# Mutating a nanobody against an MTTase N-terminal domain

Our target was the MTTase N-terminal domain of tRNA-2-methylthio-N(6)-dimethylallyladenosine synthase from Thermosynechococcus vestitus: RRYYITTFGCQMNKADSERMAGILEAMGLELAAEPDEADVLLYNTCTIRDNAEQKLYSYLGRQAKRKHQDPNLTLIVAGCVAQQEGEQLLRRVPEVDLVMGPQYANRLGELLEQVWN

Our starting binder was a 122-residue nanobody: EVKLVESGGGLVQPGGSLRLSCAASGFGVNVLIMAWYRQTPGKQRDLVADIDSDGDTYYGDSVKGRFTISRDNTKNTVYLQMNSLKPEDTAVYYCTAIVTDLEDDDIFRQSWGQGTQVTVSS

Here is the predicted structure of the unmutated complex.
Amino acid sequence: RRYYITTFGCQMNKADSERMAGILEAMGLELAAEPDEADVLLYNTCTIRDNAEQKLYSYLGRQAKRKHQDPNLTLIVAGCVAQQEGEQLLRRVPEVDLVMGPQYANRLGELLEQVWN
Amino acid sequence: EVKLVESGGGLVQPGGSLRLSCAASGFGVNVLIMAWYRQTPGKQRDLVADIDSDGDTYYGDSVKGRFTISRDNTKNTVYLQMNSLKPEDTAVYYCTAIVTDLEDDDIFRQSWGQGTQVTVSS
Repeated sequence: RRYYITTFGCQMNKADSERMAGILEAMGLELAAEPDEADVLLYNTCTIRDNAEQKLYSYLGRQAKRKHQDPNLTLIVAGCVAQQEGEQLLRRVPEVDLVMGPQYANRLGELLEQVWN
Repeated sequence: EVKLVESGGGLVQPGGSLRLSCAASGFGVNVLIMAWYRQTPGKQRDLVADIDSDGDTYYGDSVKGRFTISRDNTKNTVYLQMNSLKPEDTAVYYCTAIVTDLEDDDIFRQSWGQGTQVTVSS
């Protein structure tokens, strides 16, 4: 399986994304060259500003359409957006499999296995 | 984790009624929102109705007044009463649940059932 992480926002999000990439690689996943080649797509964001929120939902909408044709796609949203809007994000984009807060980055492997089982 | 089992689909005449059921089972989770989506071939899944654990409901415009969603929290079961059915209601109906961990409430998951066919035809 291959992964791709799209990171929005600050340096803290970039550090969390690097940690999560390391966890995914420790599970045996390889970095995809682009999002459309990934089996596991992760969007890491803490911002709720209108511009970044619009970008997130635009990217999620595109990947939701792809997931209809490729049901093996695992779609994850991470970051402090989960603390504020995690339930509503899944209500708006039901194709997302997992939303998790930034404090659970080290549990990404465990949570993915739960999604796949 | 969370398993969803749908039932109640079938063939019905225009103007008829059907009742769909979906039971959610799983350990260590809190079931926040249960919903019904429907999909016709070649189209995206559309929200039909949802209901939260407090009983607050939402309905898609095309079904409002004809469909009623209800929920039994003790069984984690959602129901969709479909009245005044039209040929346009023909679709595969999917049950979903948005869940969180009992201990870690910033982890949210979406679970889907396998779907049940509803056909409204003479």

Let's begin with the site, numbering each chain sequentially rather than by an antibody scheme. The nanobody's CDR3 formed backbone hydrogen bonds with target Asp97, Val99 and Gly101, and reached target Tyr104 and Leu111. Side chains from all three CDRs met a target helix bearing Glu87, Leu90 and Arg91, while the framework touched target Pro94 and His68.

Every structure and outcome here was computed, so binding was predicted and never measured. Each mutant was compared with the best design so far, which I'll call the reference.

## 1. D104M/D105P/F108Y

In CDR3, Asp104 hydrogen-bonded to target Tyr104 and paired with target Arg107. Binder Asp105 had no lasting contact, and Phe108 lay against target Gly86, Glu87 and Val99.

Together, the mutations were predicted to boost binding, and this became the reference. Met104 lost the salt bridge but rested on target Tyr104, to which Pro105 made a backbone hydrogen bond. Tyr108 kept phenylalanine's contacts. Proline may have steadied the loop, though no mutation can take sole credit.

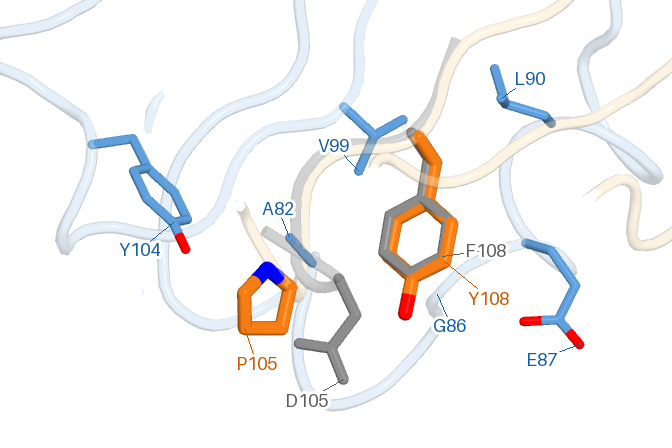
F108Y and D105P, with old side chains gray and new ones orange, near target Glu87, Val99 and Tyr104 in blue. Here and below, any dashes link polar atoms that lie close in one sampled model; only those that persist from model to model count as bonds in the text.

## 2. I107V

Binder Ile107 sat against target Met100, Tyr104 and Leu111. The calculation favored valine, which was carried forward. It kept all three partners, and binder Met104 now reached target Leu111. The neighbors may have settled differently, but the contacts offered no firm explanation.

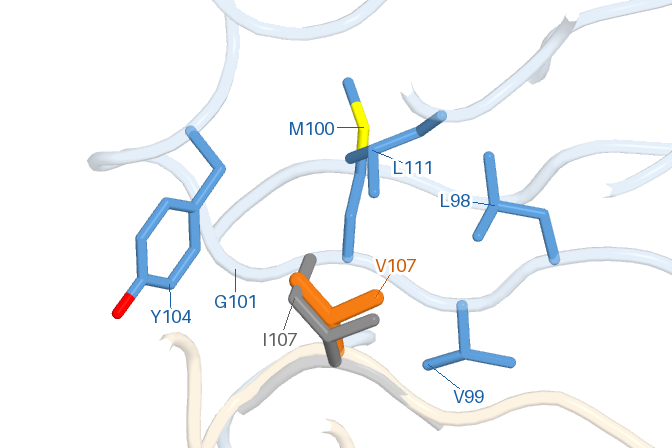
I107V beside target Met100, Tyr104 and Leu111.

## 3. D101S

Asp101, in CDR3, had no stable partner on the target. Predicted binding hardly moved, and the reference stood. Serine found no partner either, suggesting that this position contributed little directly.

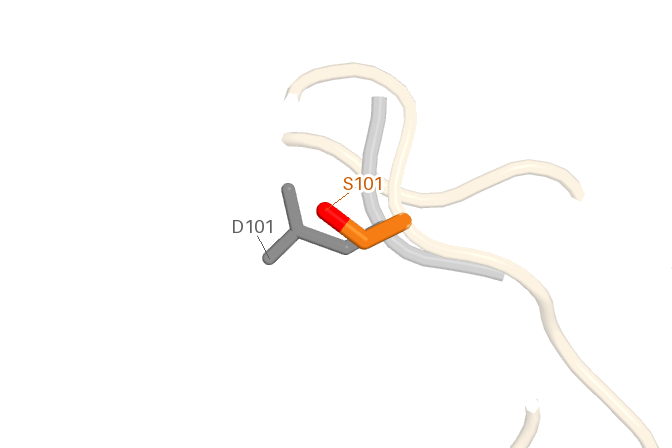
D101S, with no target residue near enough to draw.

## 4. L32H/I98Y/Y108V

Leu32 in CDR1 touched target Glu87, Ile98 in CDR3 met target Glu87, Leu90 and Arg91, and Tyr108 covered target Gly86, Glu87 and Val99.

This mutant was strongly disfavored by the calculation. It could not be placed reliably on the target, so no contacts could tell us which mutation was responsible.

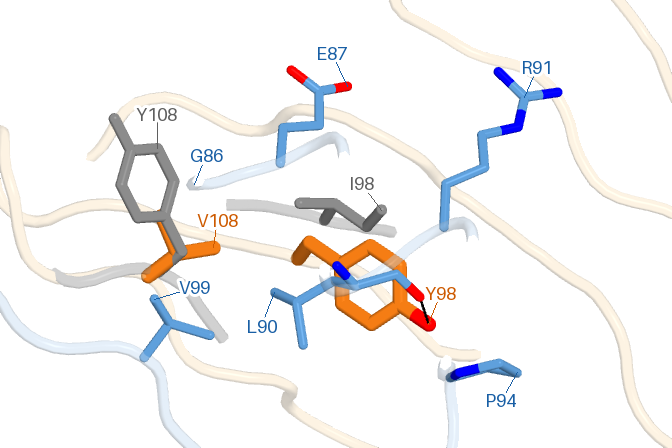
Y108V and I98Y with target Glu87, Leu90, Arg91 and Val99.

## 5. E103F/P105A/D106E

Binder Glu103 and Pro105 grazed target Tyr104, while Asp106 hydrogen-bonded to target Gln83, Gln103 and Gly101.

The trio was predicted to diminish binding. Glu106 kept those bonds, Ala105 made a backbone hydrogen bond to target Tyr104, and Phe103 stayed peripheral. Binder Val107 lost target Met100. Removing proline might have loosened the loop, but that mutation was not isolated.

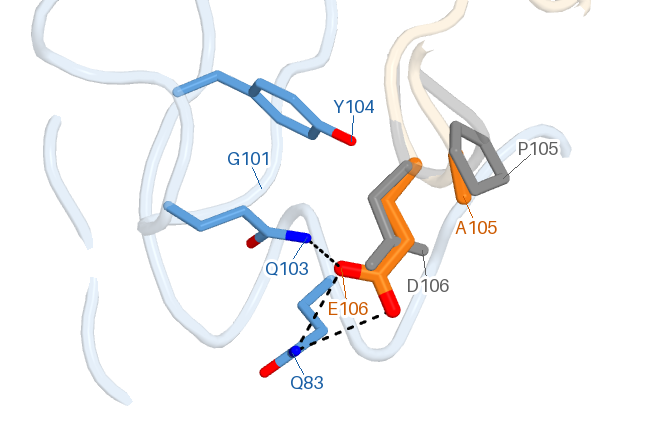
D106E and P105A near target Gln83, Gln103 and Tyr104.

## 6. I33K

Ile33, in CDR1, leaned on target Arg91. The calculation disfavored lysine here. It still touched the arginine, bringing two positive charges together, and binder Asp50 lost its salt bridge to that residue. Repulsion was the likely cost.

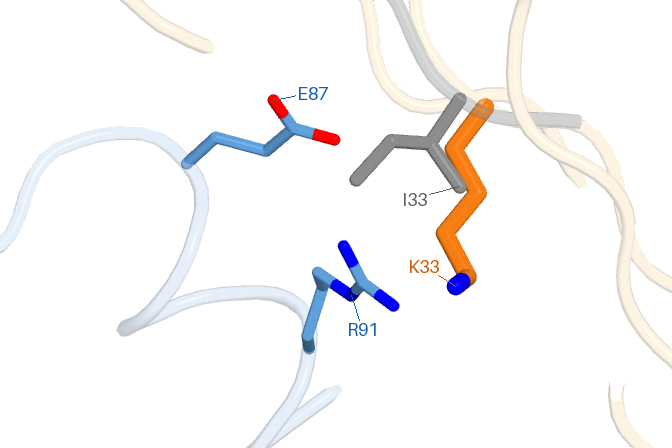
I33K beside target Glu87 and Arg91.

## 7. D50Y/Y108I/R109V

Asp50, in CDR2, paired with target Arg91. Binder Tyr108 covered target Gly86, Glu87 and Val99, and Arg109 rested on target Leu98.

Predicted binding diminished sharply. Tyr50 touched the arginine without balancing its charge, Ile108 shifted its packing from target Val99 to Leu90, and Val109 made only glancing contacts. Losing the salt bridge, the ring at 108, or both could explain the drop.

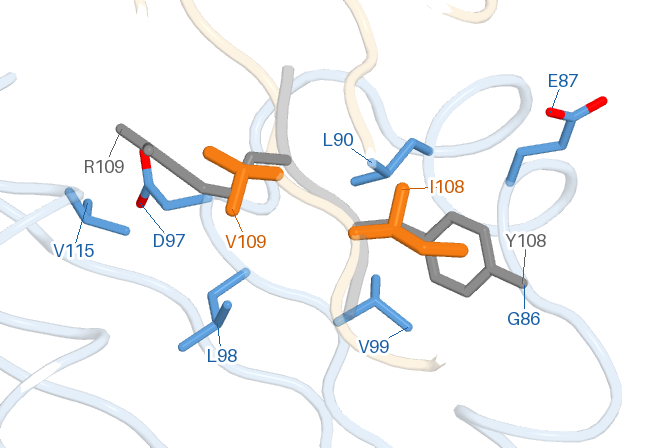
Y108I and R109V among target Glu87, Leu90, Leu98 and Val99.

## 8. D106Y/Y108F/R109I

Binder Asp106 hydrogen-bonded to target Gln83 and Gln103, Tyr108 lay over target Gly86, Glu87 and Val99, and Arg109 met target Leu98.

The calculation was indifferent, so the reference stayed. Tyr106 gave up both glutamine bonds but kept its backbone bond to target Gly101, while Phe108 and Ile109 preserved their predecessors' contacts. Apparently neither the acid at 106 nor the hydroxyl at 108 was essential.

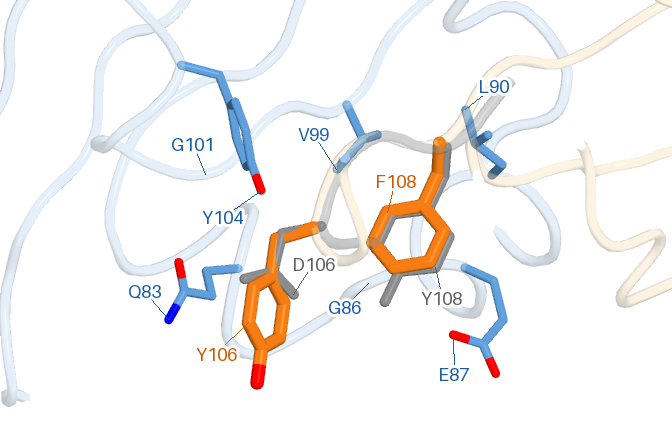
Y108F and D106Y near target Gln83, Glu87, Val99 and Gly101.

## 9. I98L

Binder Ile98 nestled against Glu87, Leu90 and Arg91 on the target helix. Its isomer leucine was predicted to diminish binding greatly. The new side chain no longer touched target Arg91, and framework Gln44 lost a hydrogen bond to target His68. With size unchanged, shape probably mattered: isoleucine branches at the beta carbon, leucine one carbon farther out.

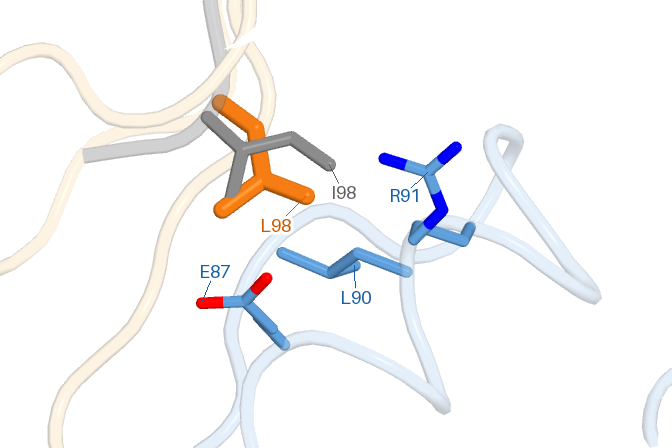
I98L against target Glu87, Leu90 and Arg91.

## 10. L32N/I33Y/V107F

Binder Leu32 and Ile33 touched target Glu87 and Arg91, respectively, and Val107 met target Met100, Tyr104 and Leu111.

The prediction came out about level, and nothing was carried forward. Asn32 hydrogen-bonded to the glutamate, Tyr33 lay on the arginine, and Phe107 traded target Met100 for Leu98. Binder Asp50 lost its salt bridge, so gains and losses may have cancelled.

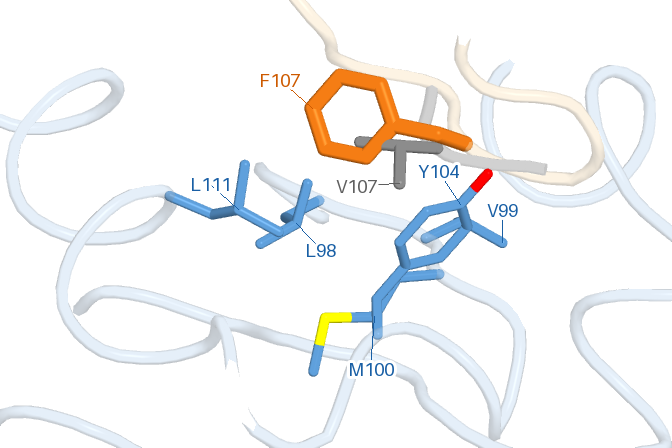
V107F among target Leu98, Met100, Tyr104 and Leu111.

## 11. I33T/S53E/Y58R

Binder Ile33 rested on target Arg91. In CDR2, Tyr58 only brushed that arginine, and Ser53 had no regular contact.

This combination was favored by the calculation and became the reference. Thr33 added hydrogen bonds to target Glu87, and Arg58 bonded to the backbone of target Arg91. Those bonds may have outweighed two like-charge approaches, binder Glu53 to target Glu87 and binder Arg58 to target Arg91.

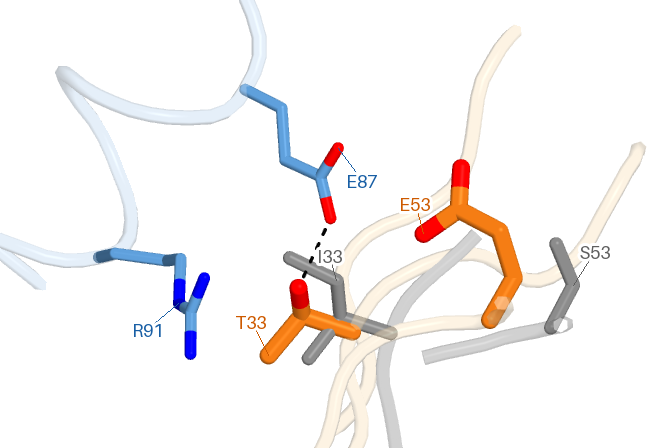
I33T and S53E beside target Glu87 and Arg91.

## 12. R109I

In the new reference, binder Arg109 merely skimmed the target around Leu98 and Val115. Isoleucine left predicted binding essentially unchanged and was not kept. It did settle against both hydrophobic residues, so closer packing here seemed to add little.

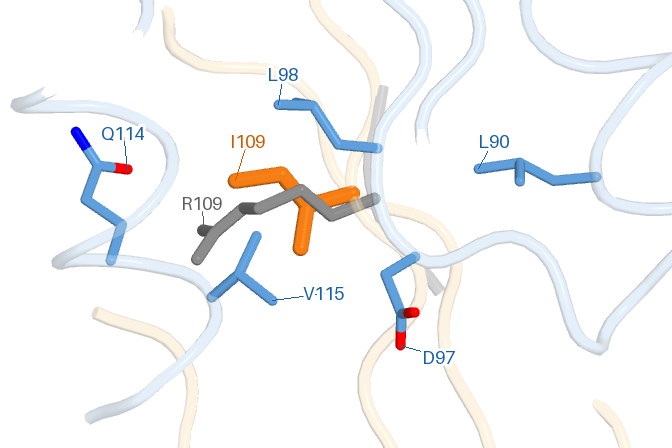
R109I near target Leu98, Gln114 and Val115.

## 13. R58A/I98Y/R109Y

Binder Arg58 bonded to the backbone of target Arg91, Ile98 fitted against the same helix, and Arg109 touched the target only lightly.

The calculation heavily disfavored this mutant. Ala58 lost contact, Tyr109 met target Leu98, and binder Thr33 came away from target Arg91. Tyr98 kept isoleucine's partners, but its bulk may have disturbed the fit; the missing bond at 58 could also have contributed.

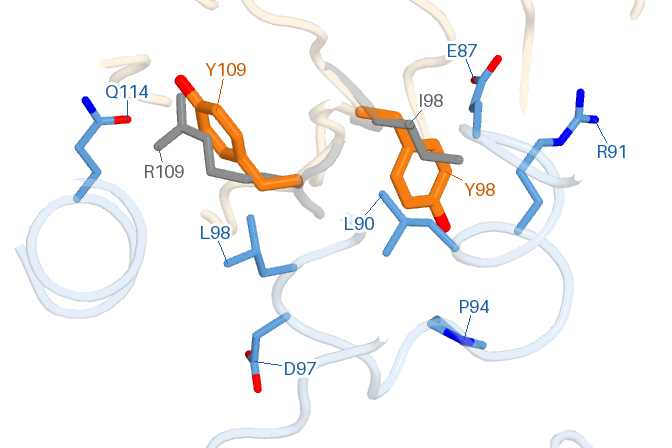
I98Y and R109Y with target Glu87, Leu90, Arg91 and Leu98.

## 14. I98V

Binder Ile98, as before, contacted target Glu87, Leu90 and Arg91. With valine, predicted binding held steady, and the reference remained. Valine lost the arginine contact just as leucine had, so that loss alone hardly explained leucine's penalty. The beta branch shared by valine and isoleucine looked more important.

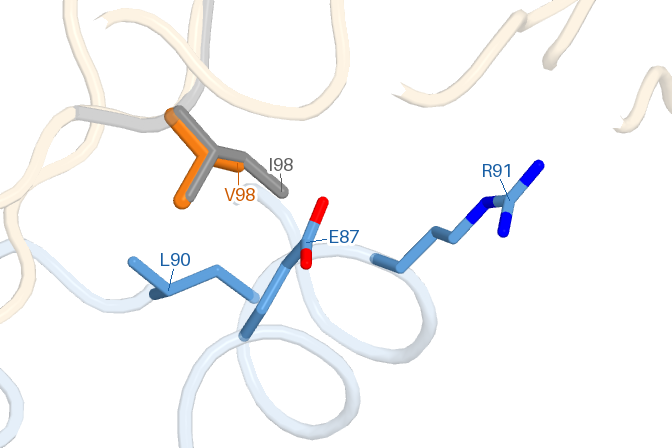
I98V facing target Glu87, Leu90 and Arg91.

## 15. D101H/Y108K/Q110S

Binder Asp101 grazed target Gln114, and Tyr108 covered target Gly86, Glu87 and Val99. Binder Gln110 touched target Pro94 and bonded to the backbone of target Leu90.

These mutations were predicted to diminish binding. His101 made no lasting contact, and Ser110 scarcely reached the target. Lys108 kept its backbone bond to target Val99 but stopped packing there. Thinner packing at 108 and 110 was a plausible cause.

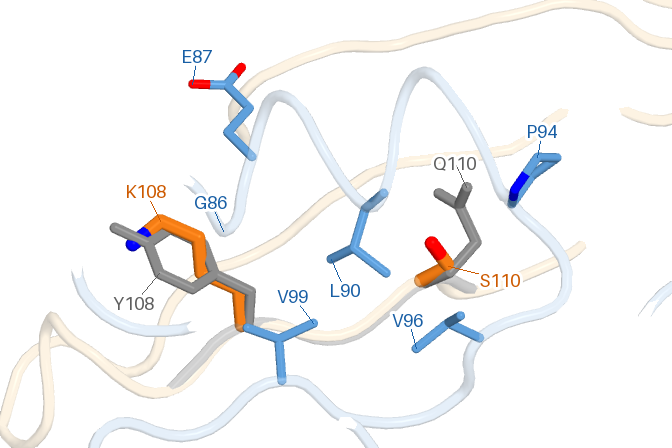
Y108K and Q110S near target Glu87, Leu90, Pro94 and Val99.

## 16. T33I

Binder Thr33 hydrogen-bonded to target Glu87 and touched target Arg91. Restoring isoleucine made little difference to the prediction, so threonine stayed. Isoleucine lay against both residues without those bonds, suggesting that mutant 11 owed its gain more to S53E, Y58R or both.

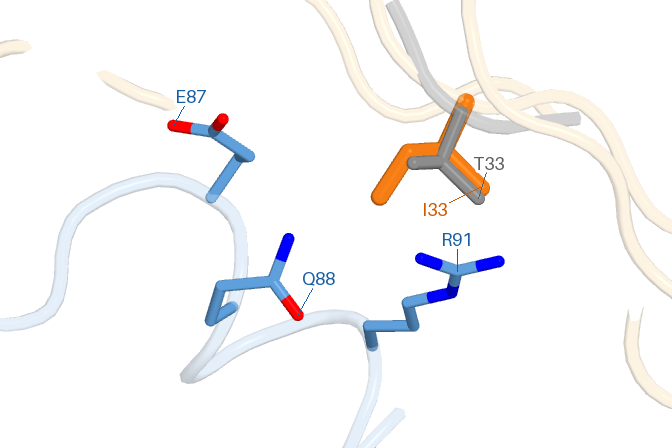
T33I beside target Glu87, Gln88 and Arg91.

## 17. D56N/R109I/Q110N

Asp56 in CDR2 brushed target Arg91, binder Arg109 made faint contacts, and Gln110 bonded to the backbone of target Leu90.

The calculation neither favored nor disfavored the mutant, leaving the reference in place. Asn56 had no steady partner, and Ile109 met target Leu98 and Val115. Asn110 bonded to the backbone of target Pro94 and Asp97, so a shorter amide apparently sufficed.

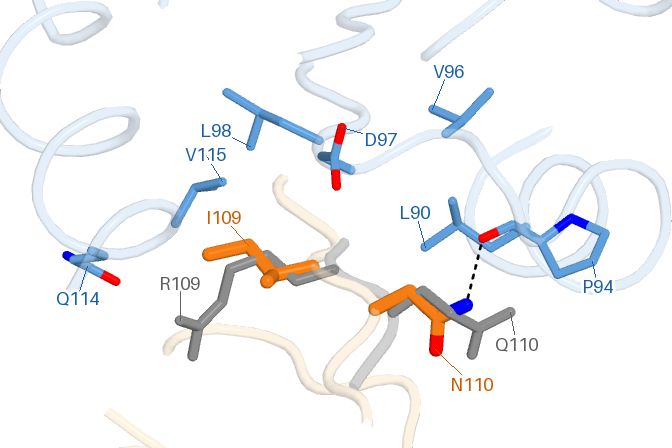
Q110N and R109I among target Leu90, Pro94, Leu98 and Val115.

## 18. D56E/D106L/V107F

Binder Asp56 skimmed target Arg91, Asp106 bonded to target Gln83 and Gln103, and Val107 touched target Tyr104 and Leu111.

Predicted binding was much the same, and the reference was retained. Glu56 stayed marginal, Leu106 lay against target Gln83 and Tyr104, and Phe107 additionally reached target Leu98 and Val115. Extra packing may have offset the lost hydrogen bonds.

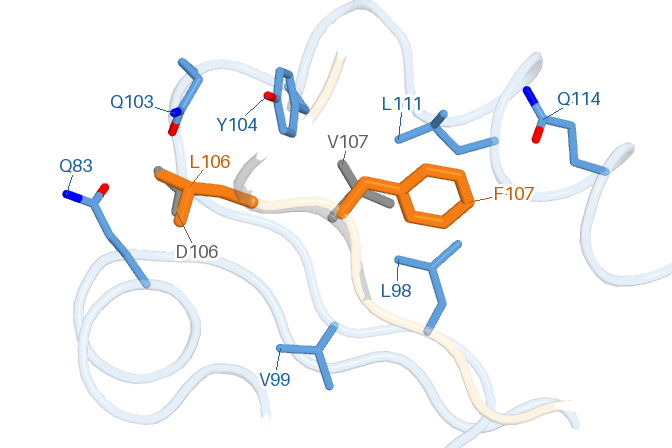
D106L and V107F near target Gln83, Leu98, Tyr104 and Leu111.

## What the predictions favored

The best design was mutant 11, which carried I33T/S53E/Y58R/D104M/D105P/I107V/F108Y and was strongly favored over the start by the calculation.

Here is its sequence: EVKLVESGGGLVQPGGSLRLSCAASGFGVNVLTMAWYRQTPGKQRDLVADIDEDGDTRYGDSVKGRFTISRDNTKNTVYLQMNSLKPEDTAVYYCTAIVTDLEMPDVYRQSWGQGTQVTVSS

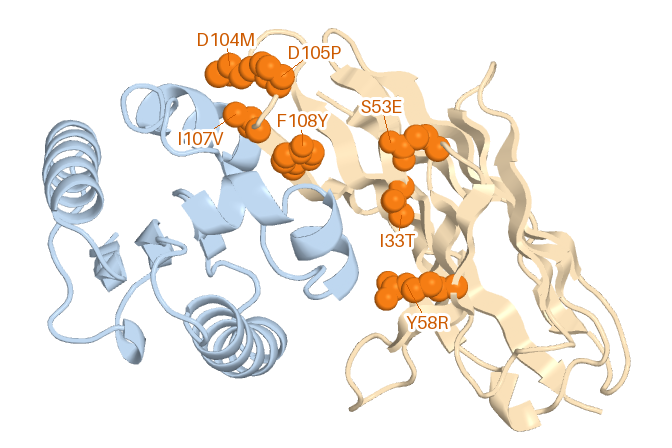
The final complex, with the target pale blue, the binder pale orange and side chains differing from the start as orange spheres.

So what did this target want? Against its helix, the predictions favored a compact, beta-branched side chain at binder position 98 and an aromatic ring at 108. In the best model, target Arg91 was held by binder Asp50 and Asp52, with Arg58 bonding to its backbone. Threonine or isoleucine suited binder position 33.

CDR3 kept its backbone bonds to target Val99 and Gly101, while nonpolar Met104 and Val107 covered target Tyr104 and Leu111. An amide suited binder position 110, and framework Tyr37 and Trp112 rested on target Pro94. Binder positions 101, 106 and 109 appeared more forgiving.

The predictions argued most directly against leucine at binder position 98 and lysine at 33. Tyrosine at 98 and nonaromatic residues at 108 also looked worth avoiding, although those appeared only alongside other mutations.